# Substitutions in a minibinder against a Methanosarcinaceae protein

The target is a putative transcriptional regulator from Methanosarcinaceae, possibly a single domain of it.

Target sequence: MSGKERLLEPEPYILPDMVMQKVHESMQENVTGLVDLFKVLSDPIRIHILKALEVQELCVCVLVEITDYKHSALSYHLKLLKGAGLVESTRNKNFQMYYLTDLGRSLLKNIESTFNQ

Starting binder: GLTEKDKELMKKYAKKSYEKYLKGLPTAQTFQDEGTYFAEYDEEYGVALVEFYDNEGDYVDRLFFNEEELKALL

The predicted pose of the binder on its target:
């Protein structure tokens, strides 16, 4: 009797319990902040603004002068970048000057080193 | 900061900018009213910007109005 029935099921892939636990823990990390950050970065205009601010703090007036974008569009993009913690602003009389935060500067350096951009 | 009067005027000027957009006219405009208000509607992003500068010409603040808010002002 008893040949084993030929099982067509593949052998299950088994991870050690310690590894499985680490995988579960990694997948449970809250990533909403990271996702929101990448959503803000997924726009060529916002990347160009960040690259310009890497060189020099600027007001919207200068960005309007050197780009084809309207004041309202640039102000809106700067609002999004500020909300994501990538830029900050200071008031200088009739100008609002924008500059990179430490996060914004660090992120650009990482992008440049990773993607040769 | 912005007073309630400032905010009411900014709504008015955002509405005017959006009305110009609806008529196919240029939307950028400056208004003088106890300081200076700059308004512009951006159809690509569906927002109106209004900036306020005080009587000394110093920047005070800016507000954005999305298309839903703008339609409600009509």
């Amino acid at each position: 009797m008893s040949g084993k029935e030929r099982l067509l099921e593949p052998e299950p892939y088994i991870l050690p319990d310690m590894v499985m636990q680490k995988v579960h823990e990694s997948m449970q990390e809250n990533v909403t902040g990271l996702v929101d950050l990448f959503k803000v970065l997924s726009d060529p205009i916002r990347i160009h603004i960040l690259k310009a601010l890497e060189v020099q703090e600027l007001c919207v007036c200068v960005l309007v002068e050197i780009t084809d974008y309207k004041h309202s569009a640039l102000s809106y993009h700067l609002k999004l970048l500020k909300g994501a913690g990538l830029v900050e602003s200071t008031r200088n009389k009739n100008f609002q000057m924008y500059y990179l935060t430490d996060l914004g500067r660090s992120l650009l350096k990482n992008i440049e080193s990773t993607f040769n951009q | 900061g912005l007073t309630e009067k400032d905010k009411e005027l900014m709504k008015k000027y955002a509405k005017k900018s959006y009305e110009k957009y609806l008529k196919g006219l240029p939307t950028a405009q400056t208004f003088q009213d106890e300081g200076t208000y700059f308004a512009e509607y951006d159809e690509e992003y569906g927002v109106a910007l209004v900036e306020f500068y005080d009587n000394e010409g110093d920047y005070v603040d800016r507000l954005f109005f999305n298309e839903e808010e703008l339609k409600a002002l009509l």

All structures and binding effects here are computed, so treat them as plausible estimates rather than measurements.

## Tyr59→Arg

Q: What does Tyr59→Arg do in a binder loop?

A: Predicted binding is reduced, so the starting design remains the baseline for comparison. Tyr59 lies against the target's Asn94 and Gln96, hydrogen-bonds to Gln96, and makes backbone hydrogen bonds to Arg91 and Lys93. The mutant has no reliable placement, perhaps because a flexible chain cannot replace the ring.

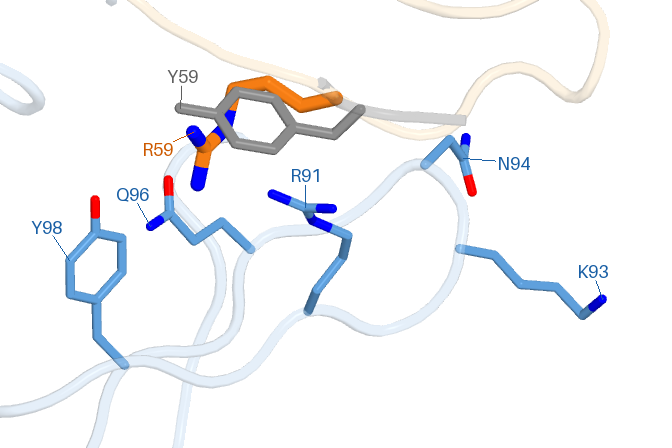
Tyr59→Arg overlaid on the earlier pose near target Arg91, Lys93, Asn94, Gln96 and Tyr98, with the old side chain gray, the new one orange and the target blue. Here and below, any dashes link polar atoms that lie close in one sampled model; the description keeps to bonds found in a majority of the models.

## Glu40→Leu

Q: How does Glu40→Leu fare in the binder's second strand?

A: Computed binding goes down. Glu40 rests against the target's Lys70 and Ser72, hydrogen-bonding to both the side chain and backbone of Ser72. Leucine's side chain cannot make these bonds, and the mutant's position is uncertain.

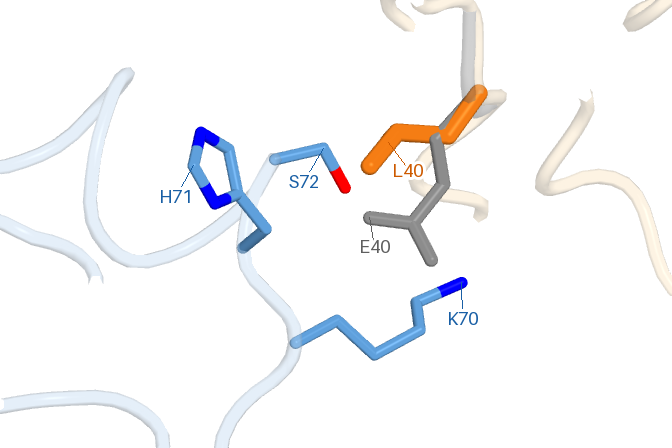
Glu40→Leu overlaid on the earlier pose, with target Lys70, His71 and Ser72.

## Glu40→Gln

Q: What follows from Glu40→Gln at the same position?

A: The mutant is a poorer predicted binder and docks with little certainty. Glutamine keeps the length and can still hydrogen-bond, which suggests that the negatively charged carboxylate matters beside the target's Lys70 and Ser72.

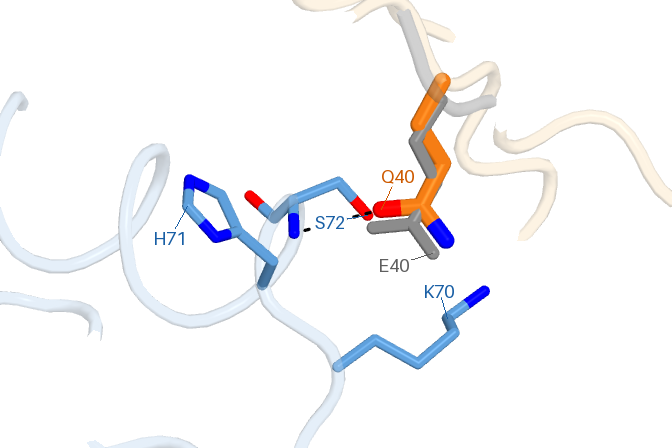
Glu40→Gln beside target Lys70, His71 and Ser72.

## Leu49→Thr

Q: What is the effect of Leu49→Thr in the binder's third strand?

A: It is a predicted loss. Leu49 nestles against the target's helical His71, Ser72 and Ser75. No dependable complex emerges with threonine, which may be too short and polar to fill that space.

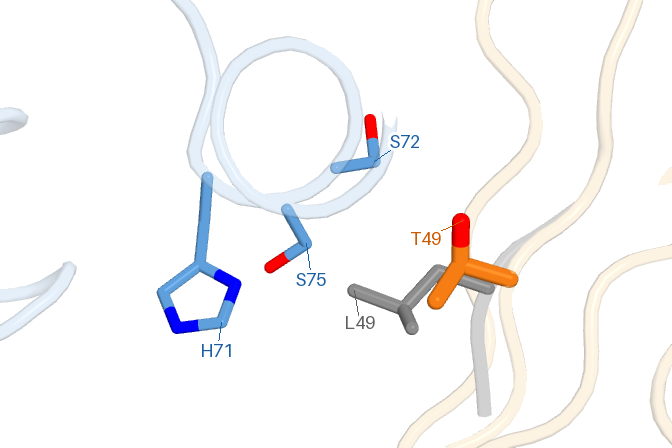
Leu49→Thr beside target His71, Ser72 and Ser75.

## Tyr53→Trp

Q: How does Tyr53→Trp compare, further along that strand?

A: Predicted binding is improved, and this mutant becomes the baseline. Tryptophan keeps tyrosine's packing against the target's Asn94 and adds a hydrogen bond to its backbone, a plausible source of the gain. Elsewhere, the binder's Arg62 loses its hydrogen bond to target Gln96.

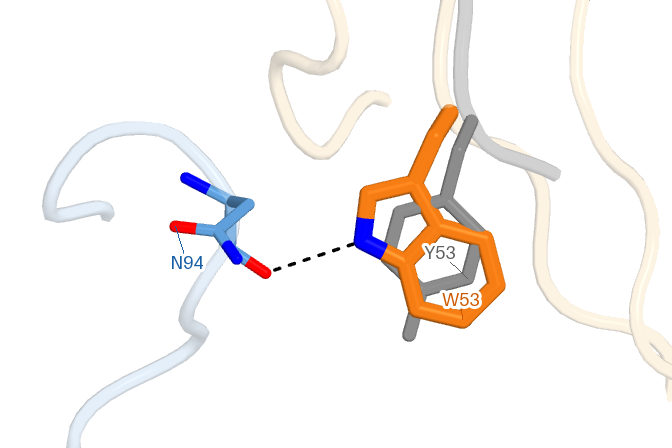
Tyr53→Trp beside target Asn94.

## Phe64→His

Q: What happens with Phe64→His in the binder's fourth strand?

A: Computed binding goes down. Like phenylalanine, histidine contacts the target's Ser75, Tyr76 and Lys79, and it adds a hydrogen bond to Ser75. However, the binder's Asp42 loses hydrogen bonds to target Ser72 and the Ala73 backbone. A larger, nonpolar ring seems to suit this patch better.

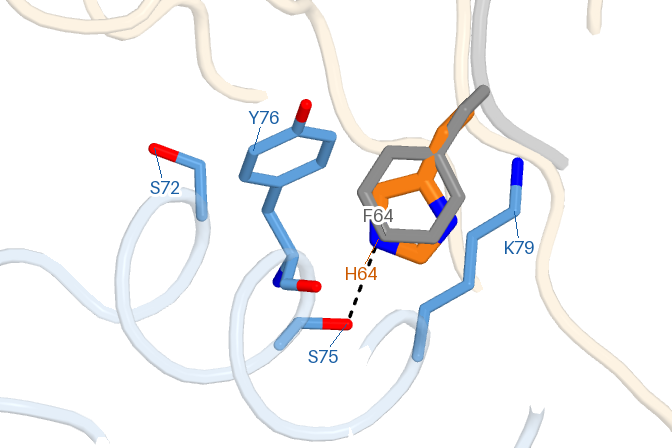
Phe64→His beside target Ser72, Ser75, Tyr76 and Lys79.

## Trp53→Arg

Q: What does Trp53→Arg do at the end of the binder's third strand?

A: Predicted binding is greatly reduced, with no trustworthy pose. Trp53 both packs against the target's Asn94 and bonds to its backbone. Arginine can also donate hydrogen bonds, so the aromatic surface shared by tyrosine and tryptophan probably matters.

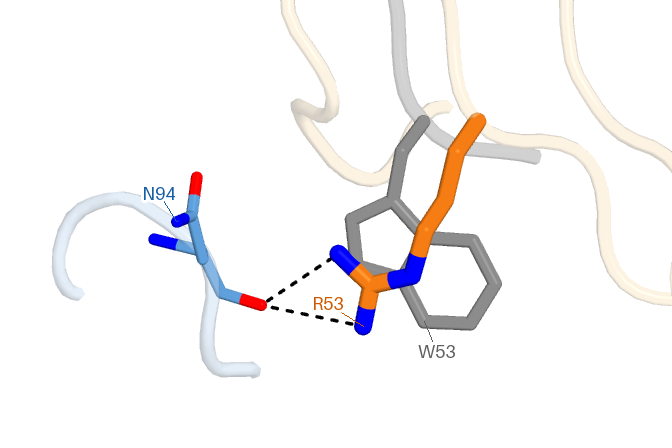
Trp53→Arg beside target Asn94.

## Glu40→Ile

Q: How does the binder respond to Glu40→Ile?

A: It becomes a much poorer predicted binder, with no clear placement. Isoleucine generally suits strands, but it has neither glutamate's charge near the target's Lys70 nor a side chain able to hydrogen-bond to Ser72.

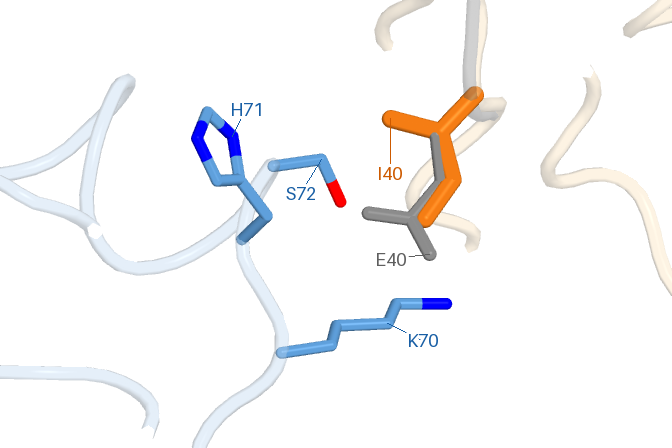
Glu40→Ile overlaid on the earlier pose, with target Lys70, His71 and Ser72.

## Tyr59→Ile

Q: What comes of Tyr59→Ile in the binder loop?

A: The predicted loss is large, and the docking is unresolved. In this baseline, Tyr59 lies across the target's Asn94 and Gln96 and pairs backbone to backbone with Lys93. A short, branched side chain probably cannot cover the same surface.

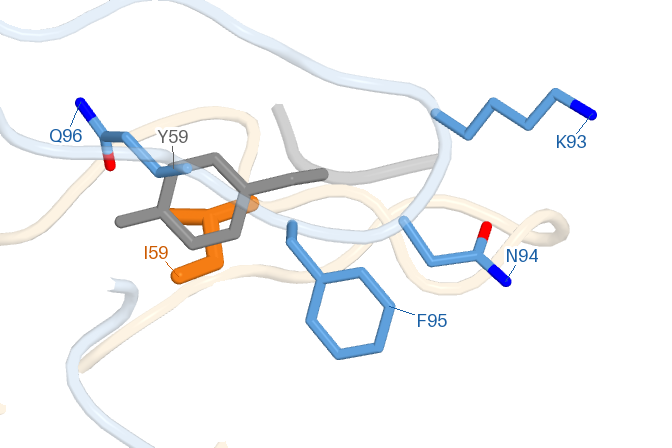
Tyr59→Ile beside target Lys93, Asn94, Phe95 and Gln96.

## Asp42→Pro

Q: How does Asp42→Pro fare in the binder's second strand?

A: Computed binding falls sharply. Asp42 touches the target's Lys70 and Ala73 and hydrogen-bonds to Ser72 and the Ala73 backbone. The mutant lacks a convincing pose. Proline restricts the backbone and has no amide hydrogen, so it may distort the strand that carries Glu40.

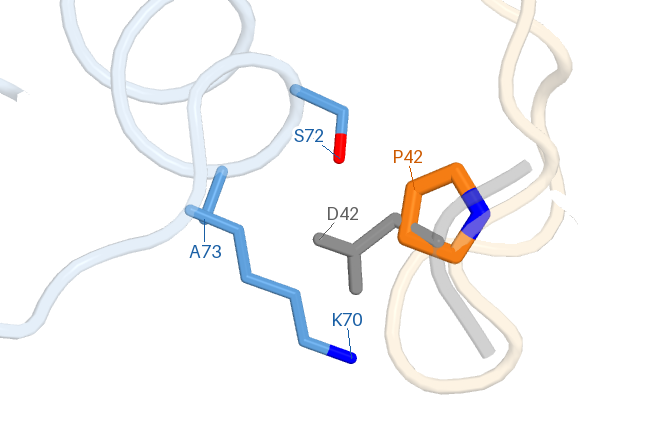
Asp42→Pro beside target Lys70, Ser72 and Ala73.

## Glu40→Leu with Trp53

Q: What does Glu40→Leu do in the baseline carrying Trp53?

A: Predicted binding is strongly reduced, and the binder's placement is again doubtful. Trp53 apparently cannot compensate for removing the carboxylate that bonds to the target's Ser72.

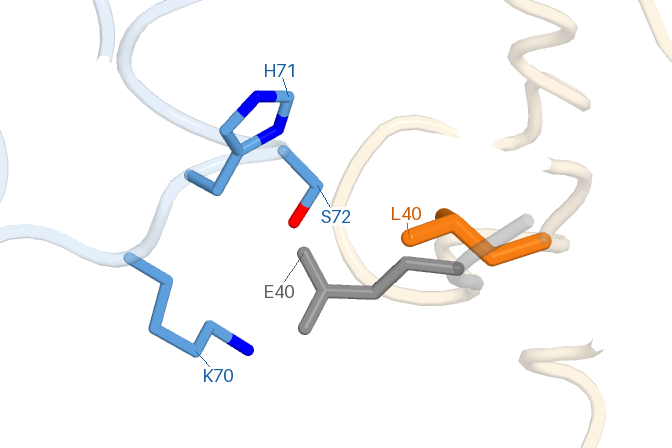
Glu40→Leu beside target Lys70, His71 and Ser72.

## Asp42→Ala

Q: What is the effect of Asp42→Ala on the binder?

A: Computed binding goes up, and Ala42 joins Trp53 in the baseline. Alanine gives up aspartate's hydrogen bonds and simply rests against the target's Ser72, while binder Glu40 gains a hydrogen bond to the backbone of target His71. The small side chain may let Glu40 settle better. This also suggests that proline's problem is its backbone geometry, rather than the missing aspartate.

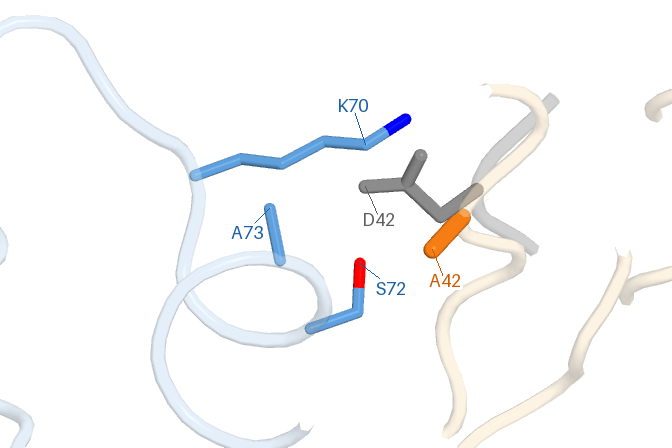
Asp42→Ala beside target Lys70, Ser72 and Ala73.

## Phe64→Ser

Q: How does Phe64→Ser compare in the binder's fourth strand?

A: It is a far poorer predicted binder, without a credible docked arrangement. Serine is probably too small to span the target's Ser75, Tyr76 and Lys79 as phenylalanine does. Histidine, which keeps a ring, costs less, though against an earlier baseline.

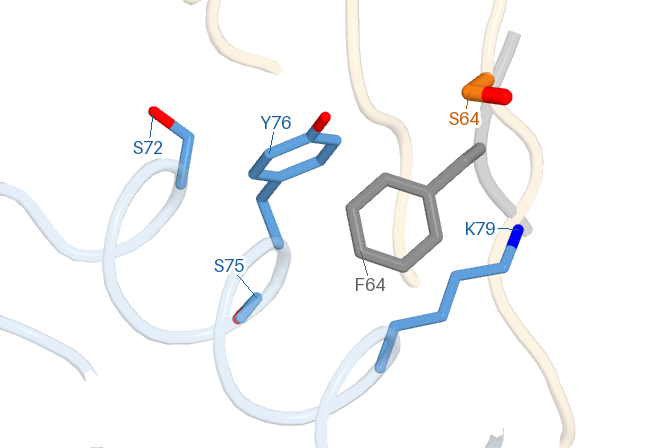
Phe64→Ser beside target Ser72, Ser75, Tyr76 and Lys79.

## Glu44→Lys

Q: What follows from Glu44→Lys in the loop after the binder's second strand?

A: Computed binding drops steeply, and no firm pose is found. Glu44 only grazes the target's Lys70, so lost contacts do not explain the result. Repulsion between the two lysines is one possibility.

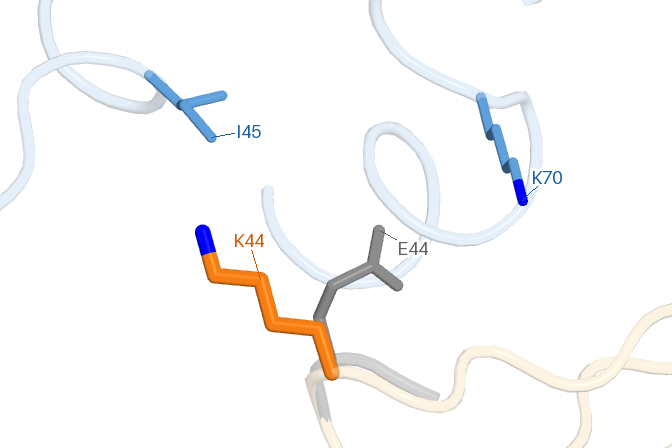
Glu44→Lys with target Ile45 and Lys70.

## Tyr59→Leu

Q: What happens to the binder with Tyr59→Leu?

A: This is a large predicted loss, leaving the complex poorly defined. Tyr59 here contacts the target's Arg91, Asn94 and Gln96 and keeps its backbone bond to Lys93. Arginine, isoleucine and leucine all fall short, suggesting that tyrosine's flat ring, and perhaps its hydroxyl, suits this surface.

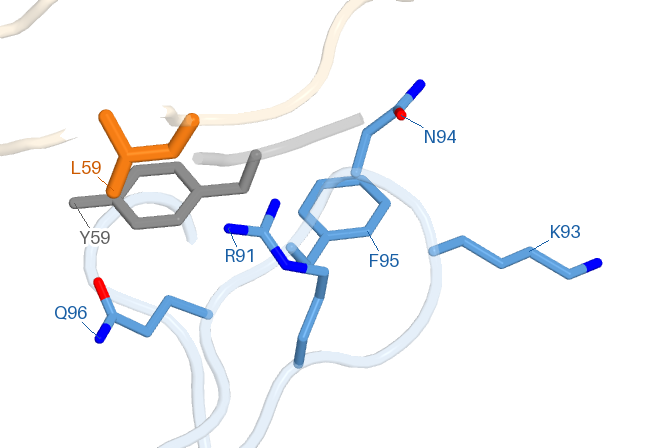
Tyr59→Leu beside target Arg91, Lys93, Asn94, Phe95 and Gln96.

## Arg62→Gln

Q: What does Arg62→Gln do in the binder's fourth strand?

A: Predicted binding is greatly improved, and the substitution is kept. Arg62 hydrogen-bonds to the target's Tyr98, whereas glutamine only brushes Ser75, Gln96 and Tyr98. The contacts do not account for the gain. Removing a positive charge from a binder facing the target's Lys79 and Arg91 may help.

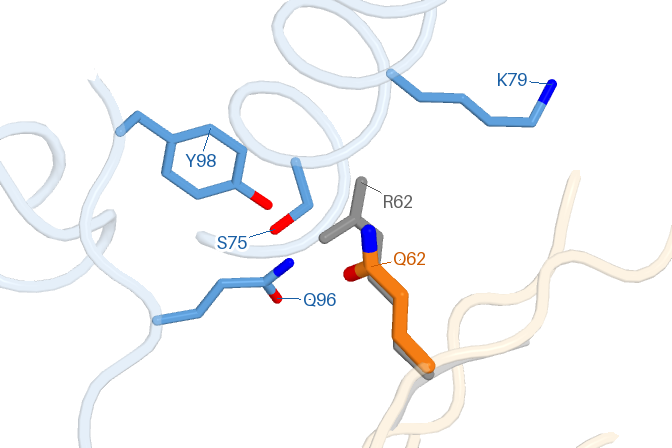
Arg62→Gln beside target Ser75, Lys79, Gln96 and Tyr98.

## The final design

The best design carries Tyr53→Trp + Asp42→Ala + Arg62→Gln. It is a far better predicted binder than the start, and its interface is modelled with confidence.

Final binder: GLTEKDKELMKKYAKKSYEKYLKGLPTAQTFQDEGTYFAEYAEEYGVALVEFWDNEGDYVDQLFFNEEELKALL

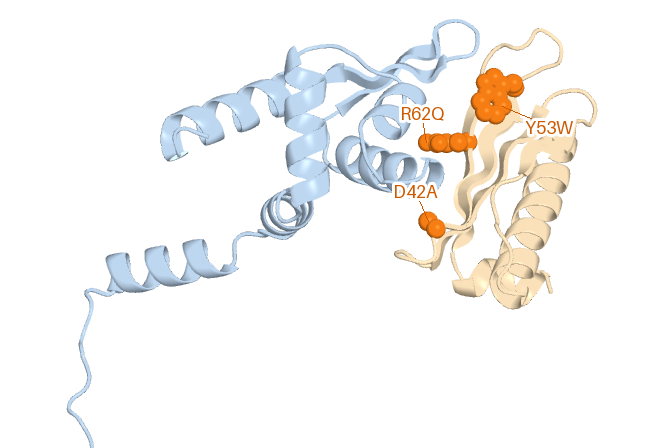
The whole final complex, with the target pale blue, the binder pale orange and the side chains that differ from the start as orange spheres.

## What this target wants from a binder

Around the target's Lys70 and the helix that follows, the predictions favor glutamate at binder position 40 to bond with Ser72, a small alanine at 42, leucine at 49, and phenylalanine at 64 against Ser75, Tyr76 and Lys79. Several untested binder residues also contribute modelled contacts: Glu43 forms a salt bridge with target Lys70, Phe38 and Glu51 meet His71, and Tyr45 and Val47 lie against Tyr76.

Along the target's stretch from Arg91 to Tyr98, the predictions favor aromatic binder residues, with tryptophan at 53 and tyrosine at 59, and a neutral glutamine over arginine at 62.

They disfavor replacing the carboxylate at 40, putting proline at 42, using smaller polar residues at 49 or 64, and introducing positive charge at 44, 53 or 59. Hydrogen bonds alone are a poor guide, since two of the three retained substitutions give some up.